Client: An arginine projects from a target loop, beside a patch of hydrophobic and acidic side chains. The site belongs to the inorganic diphosphatase of a Candidatus Aenigmatarchaeota archaeon.

The target is: MDLWSALEPGRAVPKIVTVVVVTPKDSANVYAYHHHTDIFALAHVIHTPYKPPGDLGFVPRTYTEGNAPLDVIVLSAAPNARRTLVDCRPVALLRMTLDGVRDDAIVCVPDKDPRMARIKDLSDIEQHQLQEIQTFYESLFREQERVAQVDAWMGAKDAIRAIEHAIALYKRKLGAENKV

The starting minibinder, 71 residues long, is: MRKRYLNEVATQSYFLFKYIPKPSKEFRKLYKKFRKKTFADELDDEDEELVEELEEEARRLGRPLDVEEEQ

Computed backbone of the complex, before any changes:
Amino acid sequence: MDLWSALEPGRAVPKIVTVVVVTPKDSANVYAYHHHTDIFALAHVIHTPYKPPGDLGFVPRTYTEGNAPLDVIVLSAAPNARRTLVDCRPVALLRMTLDGVRDDAIVCVPDKDPRMARIKDLSDIEQHQLQEIQTFYESLFREQERVAQVDAWMGAKDAIRAIEHAIALYKRKLGAENKV
Amino acid sequence: MRKRYLNEVATQSYFLFKYIPKPSKEFRKLYKKFRKKTFADELDDEDEELVEELEEEARRLGRPLDVEEEQ
Repeated sequence: MDLWSALEPGRAVPKIVTVVVVTPKDSANVYAYHHHTDIFALAHVIHTPYKPPGDLGFVPRTYTEGNAPLDVIVLSAAPNARRTLVDCRPVALLRMTLDGVRDDAIVCVPDKDPRMARIKDLSDIEQHQLQEIQTFYESLFREQERVAQVDAWMGAKDAIRAIEHAIALYKRKLGAENKV
Repeated sequence: MRKRYLNEVATQSYFLFKYIPKPSKEFRKLYKKFRKKTFADELDDEDEELVEELEEEARRLGRPLDVEEEQ
């Protein structure tokens, strides 16, 4: 069993989701989770000043049109260790493409951090944080000679819909895989 | 069984597309073509040949996919 398939997507889905941390906030090392071996592999080393402005991770038992778990950035005050579970509230959706391929991310906050209690929607996130997130993704992929384009910032309602859709897609994926 | 195989190729190809530094021009072309179809339940015979090409190109990159067809 691996972390993608073995864990519930949250205790109070979609308002509180579980995030598996893959790449901690501020890390120069970017990891990828290989579910087939249950291993976090070093995927990229950042050589720019732009490190992840939050923990990068995914929601278990979610599936996207990109055939991957739903990606998340957690606006944590301090980095959480790789392979840590964080209960999170979704607050925004970053609609993004990588070299023309859709690669959206949920923006969320740790549920158990009272400093984040007033952040409930996109309008509650400071503009410099949104710009930090956008600059991070753009610089990460530019360093790899690729183009990440932020297409839109969307609110918590859209983040919740994306989570619900991703959970439904995961169930559909399992159903299809188990048929003759 | 077949759907699980196709979905797993798609997932591992996504991670190669996103995370391998400077993925080959051929791998990127194959993956983008594959992604236009999006889900395994919409793939036809021609698309399945594309899956085989993705696996072969991943092997050529030294990153063979860890996929098995199950009965």

Consultant: All structures and binding effects here are computed, and none is measured. Each design makes swaps in the binder and is compared with the parent sequence, the best so far.

Client: What happens with proline 21 to serine? This loop proline only grazes target Ala43 and Gln144.

Consultant: The design scores far below the parent sequence and has no reliable pose. Proline's rigidity may shape the loop after the first helix.

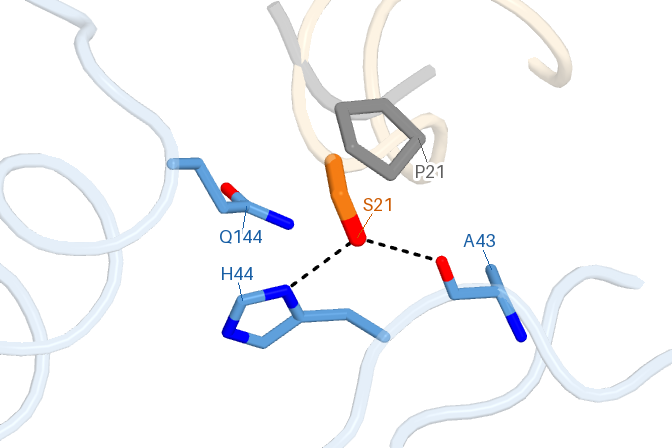
Proline 21 to serine, with the old side chain gray, the new one orange, and target Ala43, His44 and Gln144 blue. The close-ups each come from a single predicted structure, whose polar contacts are dashed; some don't hold up in repeat predictions, and the text doesn't count them.

Client: And aspartate 44 to asparagine with glutamate 55 to isoleucine? Neither old residue steadily touches the target.

Consultant: Predicted affinity increases, and both swaps enter the parent sequence. The new residues make no steady contact either, so the interface doesn't explain the gain.

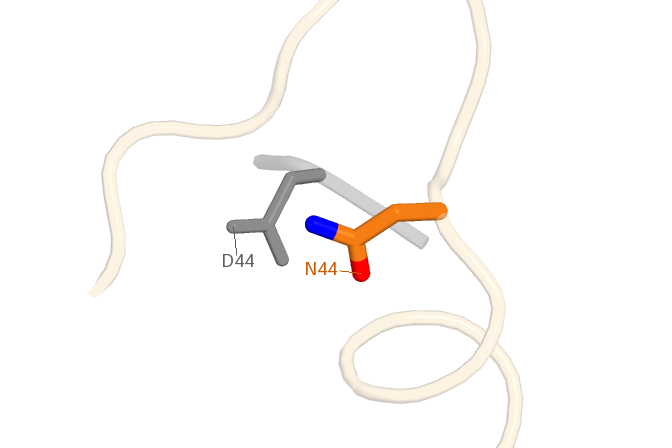
Aspartate 44 to asparagine, with the old binder overlaid on the new pose and no target residue nearby.

Client: What about phenylalanine 17 to alanine? The ring rests on target Leu98 and Val101, and its backbone hydrogen-bonds to target Arg146.

Consultant: Computed binding goes down sharply, leaving the pose uncertain. A methyl group is probably too small to cover that hydrophobic patch.

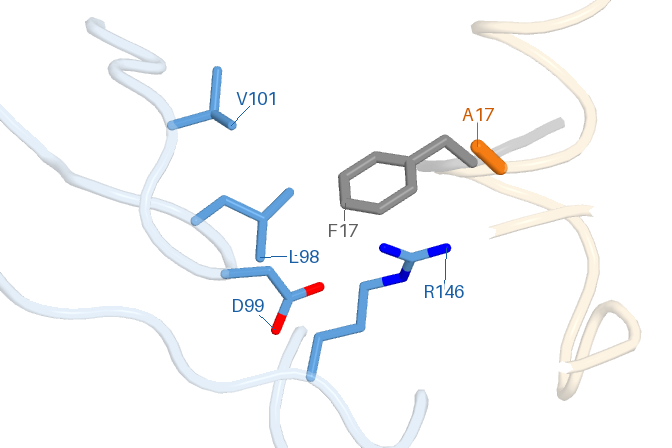
Phenylalanine 17 to alanine, beside target Leu98, Asp99, Val101 and Arg146.

Client: Threonine 11 to isoleucine? The threonine lies against target Trp4 and His35 and hydrogen-bonds to the backbone of target Asn67.

Consultant: That is a far poorer predicted binder, with no dependable placement. Isoleucine lacks the hydroxyl and adds bulk, and either could matter.

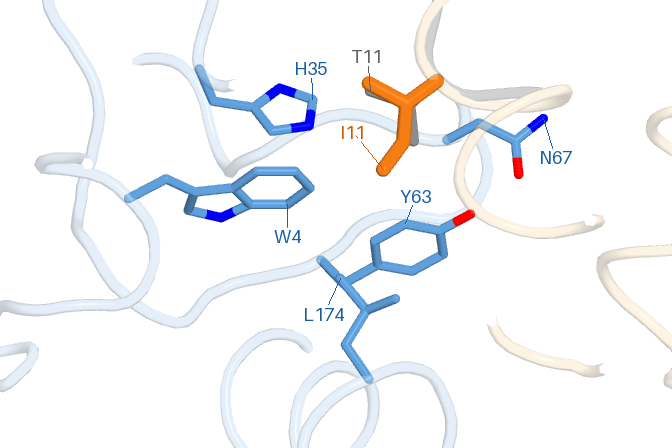
Threonine 11 to isoleucine, among target Trp4, His35, Tyr63 and Asn67.

Client: Take asparagine 7 to aspartate with phenylalanine 17 to valine. The asparagine hydrogen-bonds to target Glu177, while the ring covers target Leu98 and Val101.

Consultant: The pair is predicted to destabilize the complex greatly, and no clear pose emerges. Aspartate may repel the glutamate and valine may underfill the patch, but their effects can't be separated.

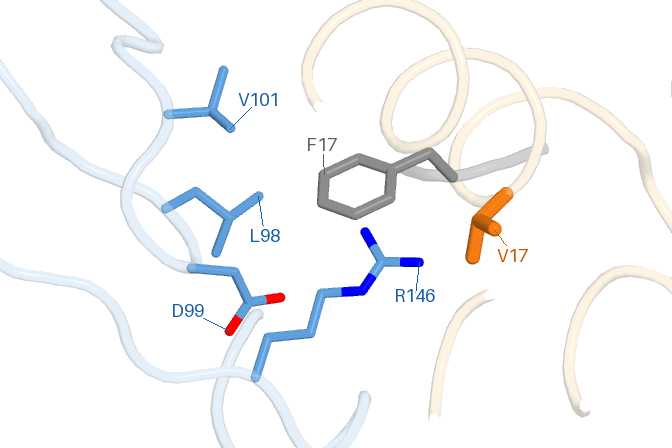
Phenylalanine 17 to valine, near target Leu98, Val101 and Arg146.

Client: In the second helix, how about arginine 35 to serine? The arginine leans on target Val101.

Consultant: Predicted affinity decreases. Serine only brushes target Glu65 and Asn67, and binder Lys32 loses its hydrogen bond to the backbone of target Asp99. Serine seems too short to replace arginine's packing.

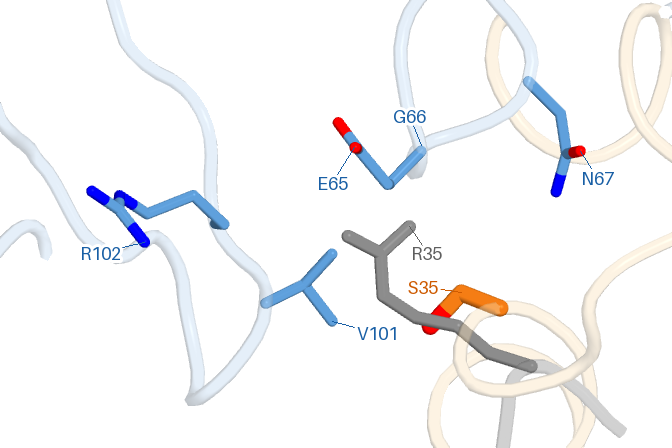
Arginine 35 to serine, with target Glu65, Asn67 and Val101.

Client: And phenylalanine 17 to glutamate, replacing the ring on target Leu98 and Val101?

Consultant: It scores far below the parent sequence. Glutamate forms a salt bridge with target Arg146, but the pose shifts and binder Arg4, Glu8 and Thr11 lose their original hydrogen bonds. The charge pair apparently can't replace hydrophobic packing.

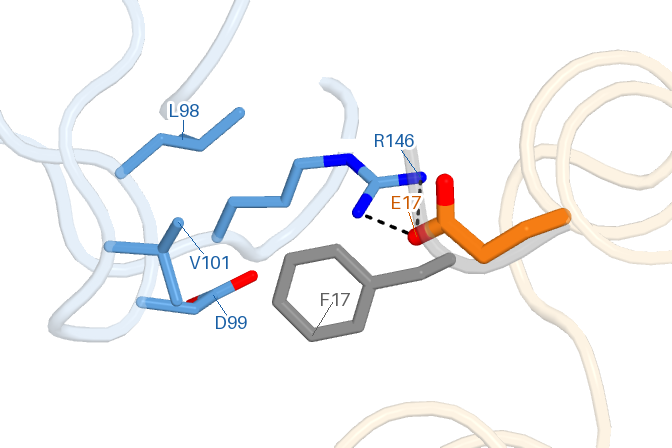
Phenylalanine 17 to glutamate, beside target Leu98, Val101 and Arg146.

Client: Methionine 1 to tyrosine? The methionine just skims target Glu177 and Lys179.

Consultant: Computed binding goes down steeply. Tyrosine also skims target Glu177, and the contacts offer no explanation for so large a drop.

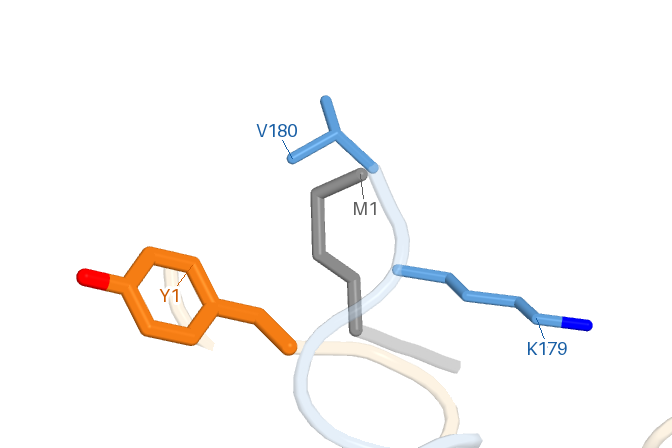
Methionine 1 to tyrosine, near target Lys179 and Val180.

Client: What of phenylalanine 15 to valine? This ring lightly touches target Tyr33, Ala68 and Pro69.

Consultant: The design is a better predicted binder and becomes the parent sequence. Valine lightly touches target Ala32, Tyr33 and His34. Binder Tyr14 gains a hydrogen bond to target Asp71, and binder Phe17 now meets target Asp99, though some contacts earlier in the helix go. A smaller side chain may let the helix settle differently.

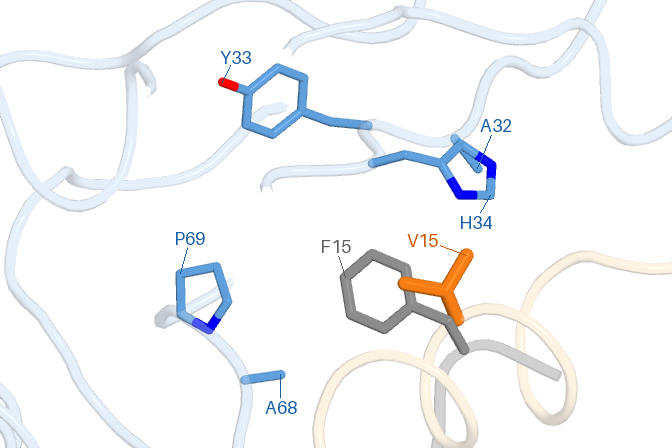
Phenylalanine 15 to valine, with target Ala32, Tyr33, His34, Ala68 and Pro69.

Client: Consider glutamate 8 to lysine with alanine 10 to tyrosine. The glutamate hydrogen-bonds to target His35, and the alanine sits against target Asn67.

Consultant: Predicted affinity decreases greatly, with no trustworthy pose. The charge reversal, crowding by tyrosine, or both could be responsible.

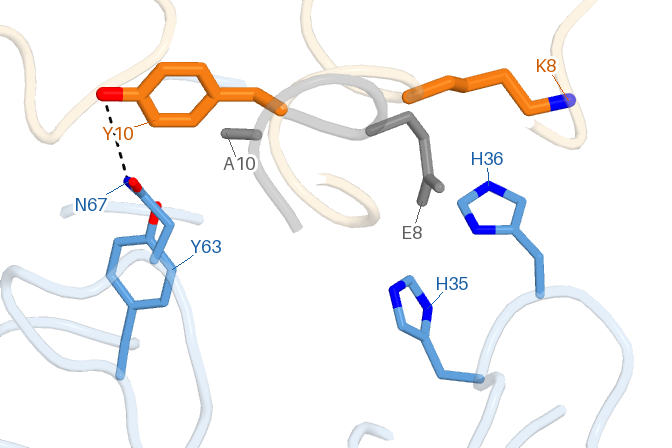
Glutamate 8 to lysine and alanine 10 to tyrosine, near target His35, His36, Tyr63 and Asn67.

Client: Arginine 35 to leucine? The arginine now both touches target Val101 and hydrogen-bonds to the backbone of target Arg102.

Consultant: This scores far below the parent sequence. Leucine lies against target Gly66, Asn67 and Val101 but can't make that hydrogen bond, which suggests packing alone is insufficient here.

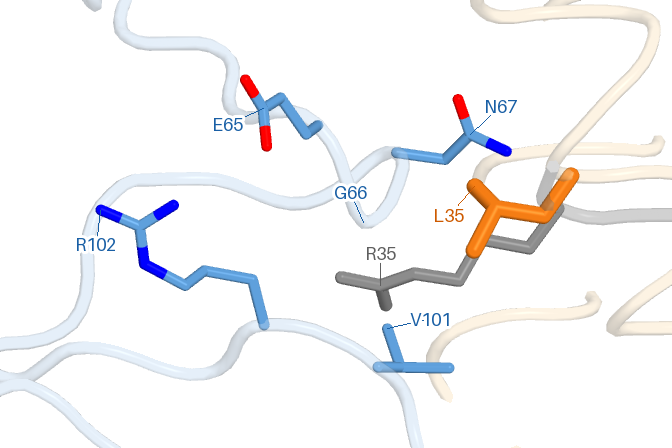
Arginine 35 to leucine, beside target Gly66, Asn67, Val101 and Arg102.

Client: And arginine 35 to glutamate, starting from those same contacts?

Consultant: It is predicted to destabilize the complex strongly. Glutamate only grazes target Glu65, Gly66 and Asn67. It can't donate a hydrogen bond as arginine does, and its charge probably suits this acidic neighborhood poorly.

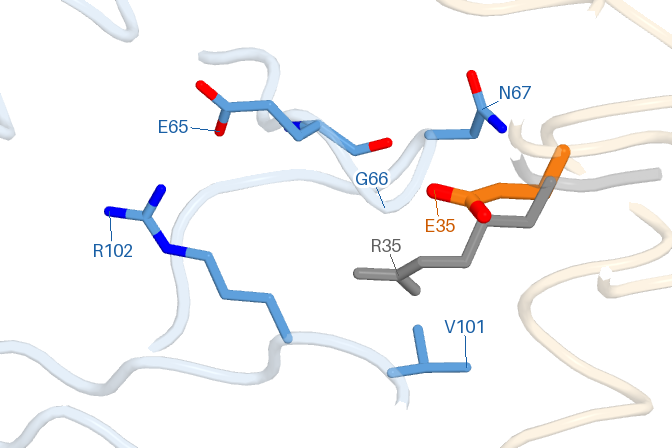
Arginine 35 to glutamate, with target Glu65, Gly66, Asn67 and Arg102.

Client: How about isoleucine 20 to tyrosine? This loop residue scarcely reaches target Ala43, Gln144 and Arg146.

Consultant: Computed binding goes up, and the swap joins the parent sequence. Tyrosine lies across the target's strand residues Ala32, His34 and Ala43, hydrogen-bonding to the histidine. Its ring likely covers surface that isoleucine leaves open, while its hydroxyl suits a polar partner.

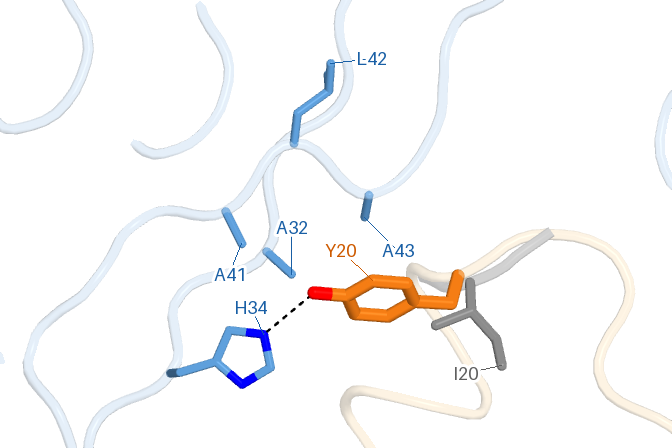
Isoleucine 20 to tyrosine, beside target Ala32, His34 and Ala43.

Client: Arginine 4 to glutamine with asparagine 7 to glycine? The arginine rests on target Glu177, and the asparagine now hydrogen-bonds to target Tyr63 and Glu177.

Consultant: That is a poorer predicted binder. Glutamine keeps the packing, while glycine has no steady contact. Lost hydrogen bonds and a looser helix are plausible causes, though neither swap is isolated.

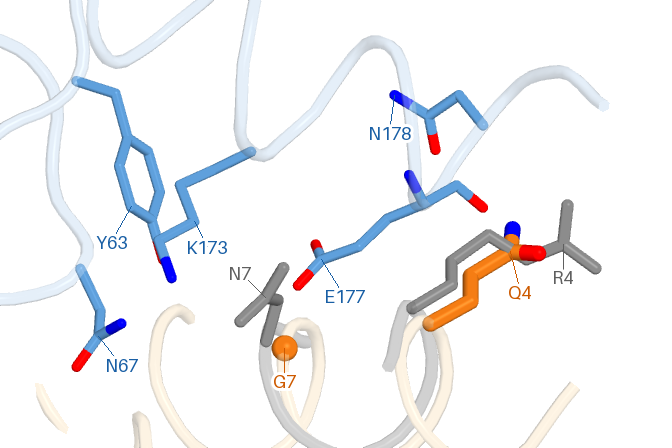
Arginine 4 to glutamine and asparagine 7 to glycine, near target Tyr63, Lys173 and Glu177.

Client: What about tyrosine 14 to asparagine with arginine 35 to serine? The tyrosine touches target Ala68 and hydrogen-bonds to target Asp71 and Asp103. The arginine holds target Val101 and Arg102.

Consultant: Predicted affinity decreases sharply. Asparagine bonds to the backbone of target Gly66 instead, probably being too short for the aspartates, and serine makes only glancing contact. The serine swap is unfavorable alone in an earlier parent sequence, so both may contribute.

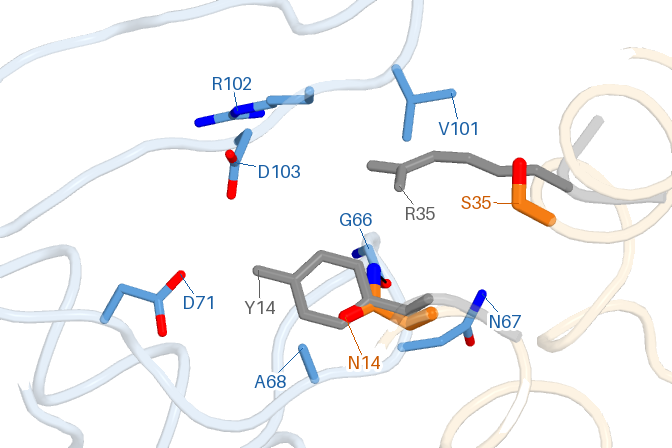
Tyrosine 14 to asparagine and arginine 35 to serine, with target Gly66, Asp71, Val101 and Asp103.

Client: Threonine 11 to isoleucine with phenylalanine 17 to tyrosine? The threonine meets target Trp4 and the Asn67 backbone, and the ring covers target Asp99 and Val101.

Consultant: The design scores far below the parent sequence. Isoleucine presses on target Trp4 and Tyr63 but loses threonine's hydrogen bond. Tyrosine covers target Leu98 and Val101 and bonds to that leucine's backbone. Given its earlier result alone, isoleucine could explain the drop, so tyrosine's effect stays unclear.

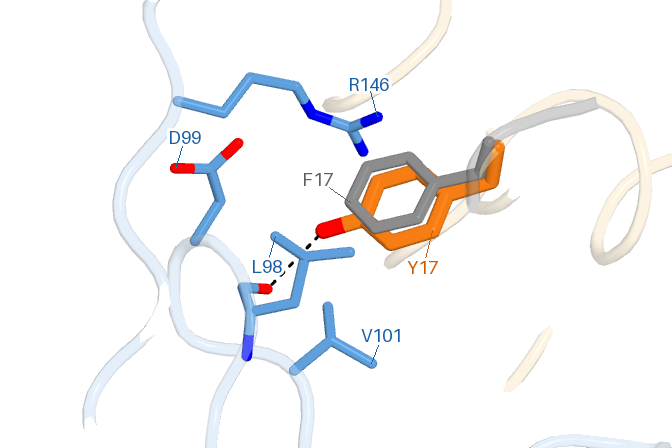
Phenylalanine 17 to tyrosine, near target Leu98, Asp99 and Val101.

Client: And phenylalanine 17 to alanine in this parent sequence, where the ring sits on target Asp99 and Val101?

Consultant: Computed binding again goes down steeply. Alanine keeps the backbone hydrogen bond to target Arg146 but loses the packing, which points to the ring itself as important.

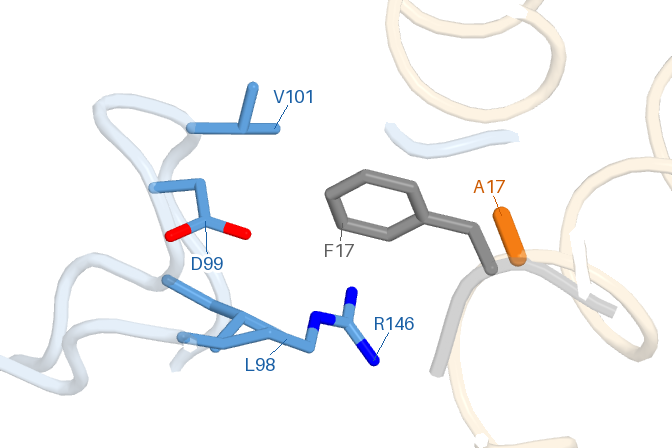
Phenylalanine 17 to alanine, with target Asp99, Val101 and Arg146.

Client: Asparagine 7 to isoleucine, where the amide hydrogen-bonds to target Tyr63 and Glu177?

Consultant: Predicted affinity decreases. Isoleucine lies against target Tyr63, Lys173 and Glu177 without those bonds, and binder Thr11 loses its bond to target Asn67. This spot appears to prefer a neutral polar side chain.

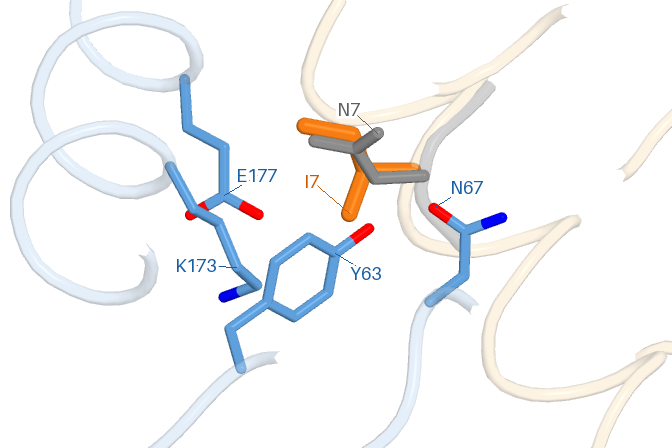
Asparagine 7 to isoleucine, among target Tyr63, Asn67, Lys173 and Glu177.

Client: Which design is best overall?

Consultant: The one carrying phenylalanine 15 to valine, isoleucine 20 to tyrosine, aspartate 44 to asparagine and glutamate 55 to isoleucine. It scores far above the start, with a confidently predicted interface.

Its sequence is: MRKRYLNEVATQSYVLFKYYPKPSKEFRKLYKKFRKKTFADELNDEDEELVEELIEEARRLGRPLDVEEEQ

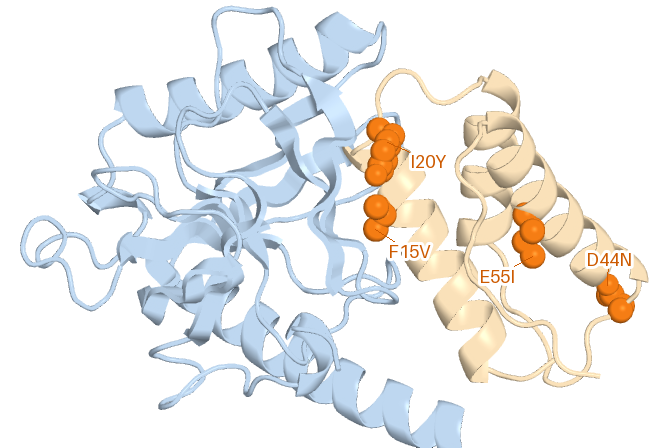
The final complex, with the target pale blue, the binder pale orange, and side chains that differ from the start as orange spheres.

Client: So what does this target want from a binder?

Consultant: The predictions favor an interface carried mainly by the binder's first helix. Phe17 supplies a hydrophobic ring for the patch around target Val101. Binder Tyr14 and Lys18 meet target Asp71 and Asp103 with hydrogen bonds and salt bridges respectively, though no swap tests the lysine. Small polar side chains suit binder positions 7 and 11, and valine is preferred to phenylalanine at 15.

Beyond that helix, they favor tyrosine at binder position 20 against target His34, proline at 21, and arginine at 35 reaching target Val101 and the Arg102 backbone. They argue against a small or acidic residue at binder position 17, isoleucine at 7 or 11, serine at 21, tyrosine at 1, and serine, leucine or glutamate at 35.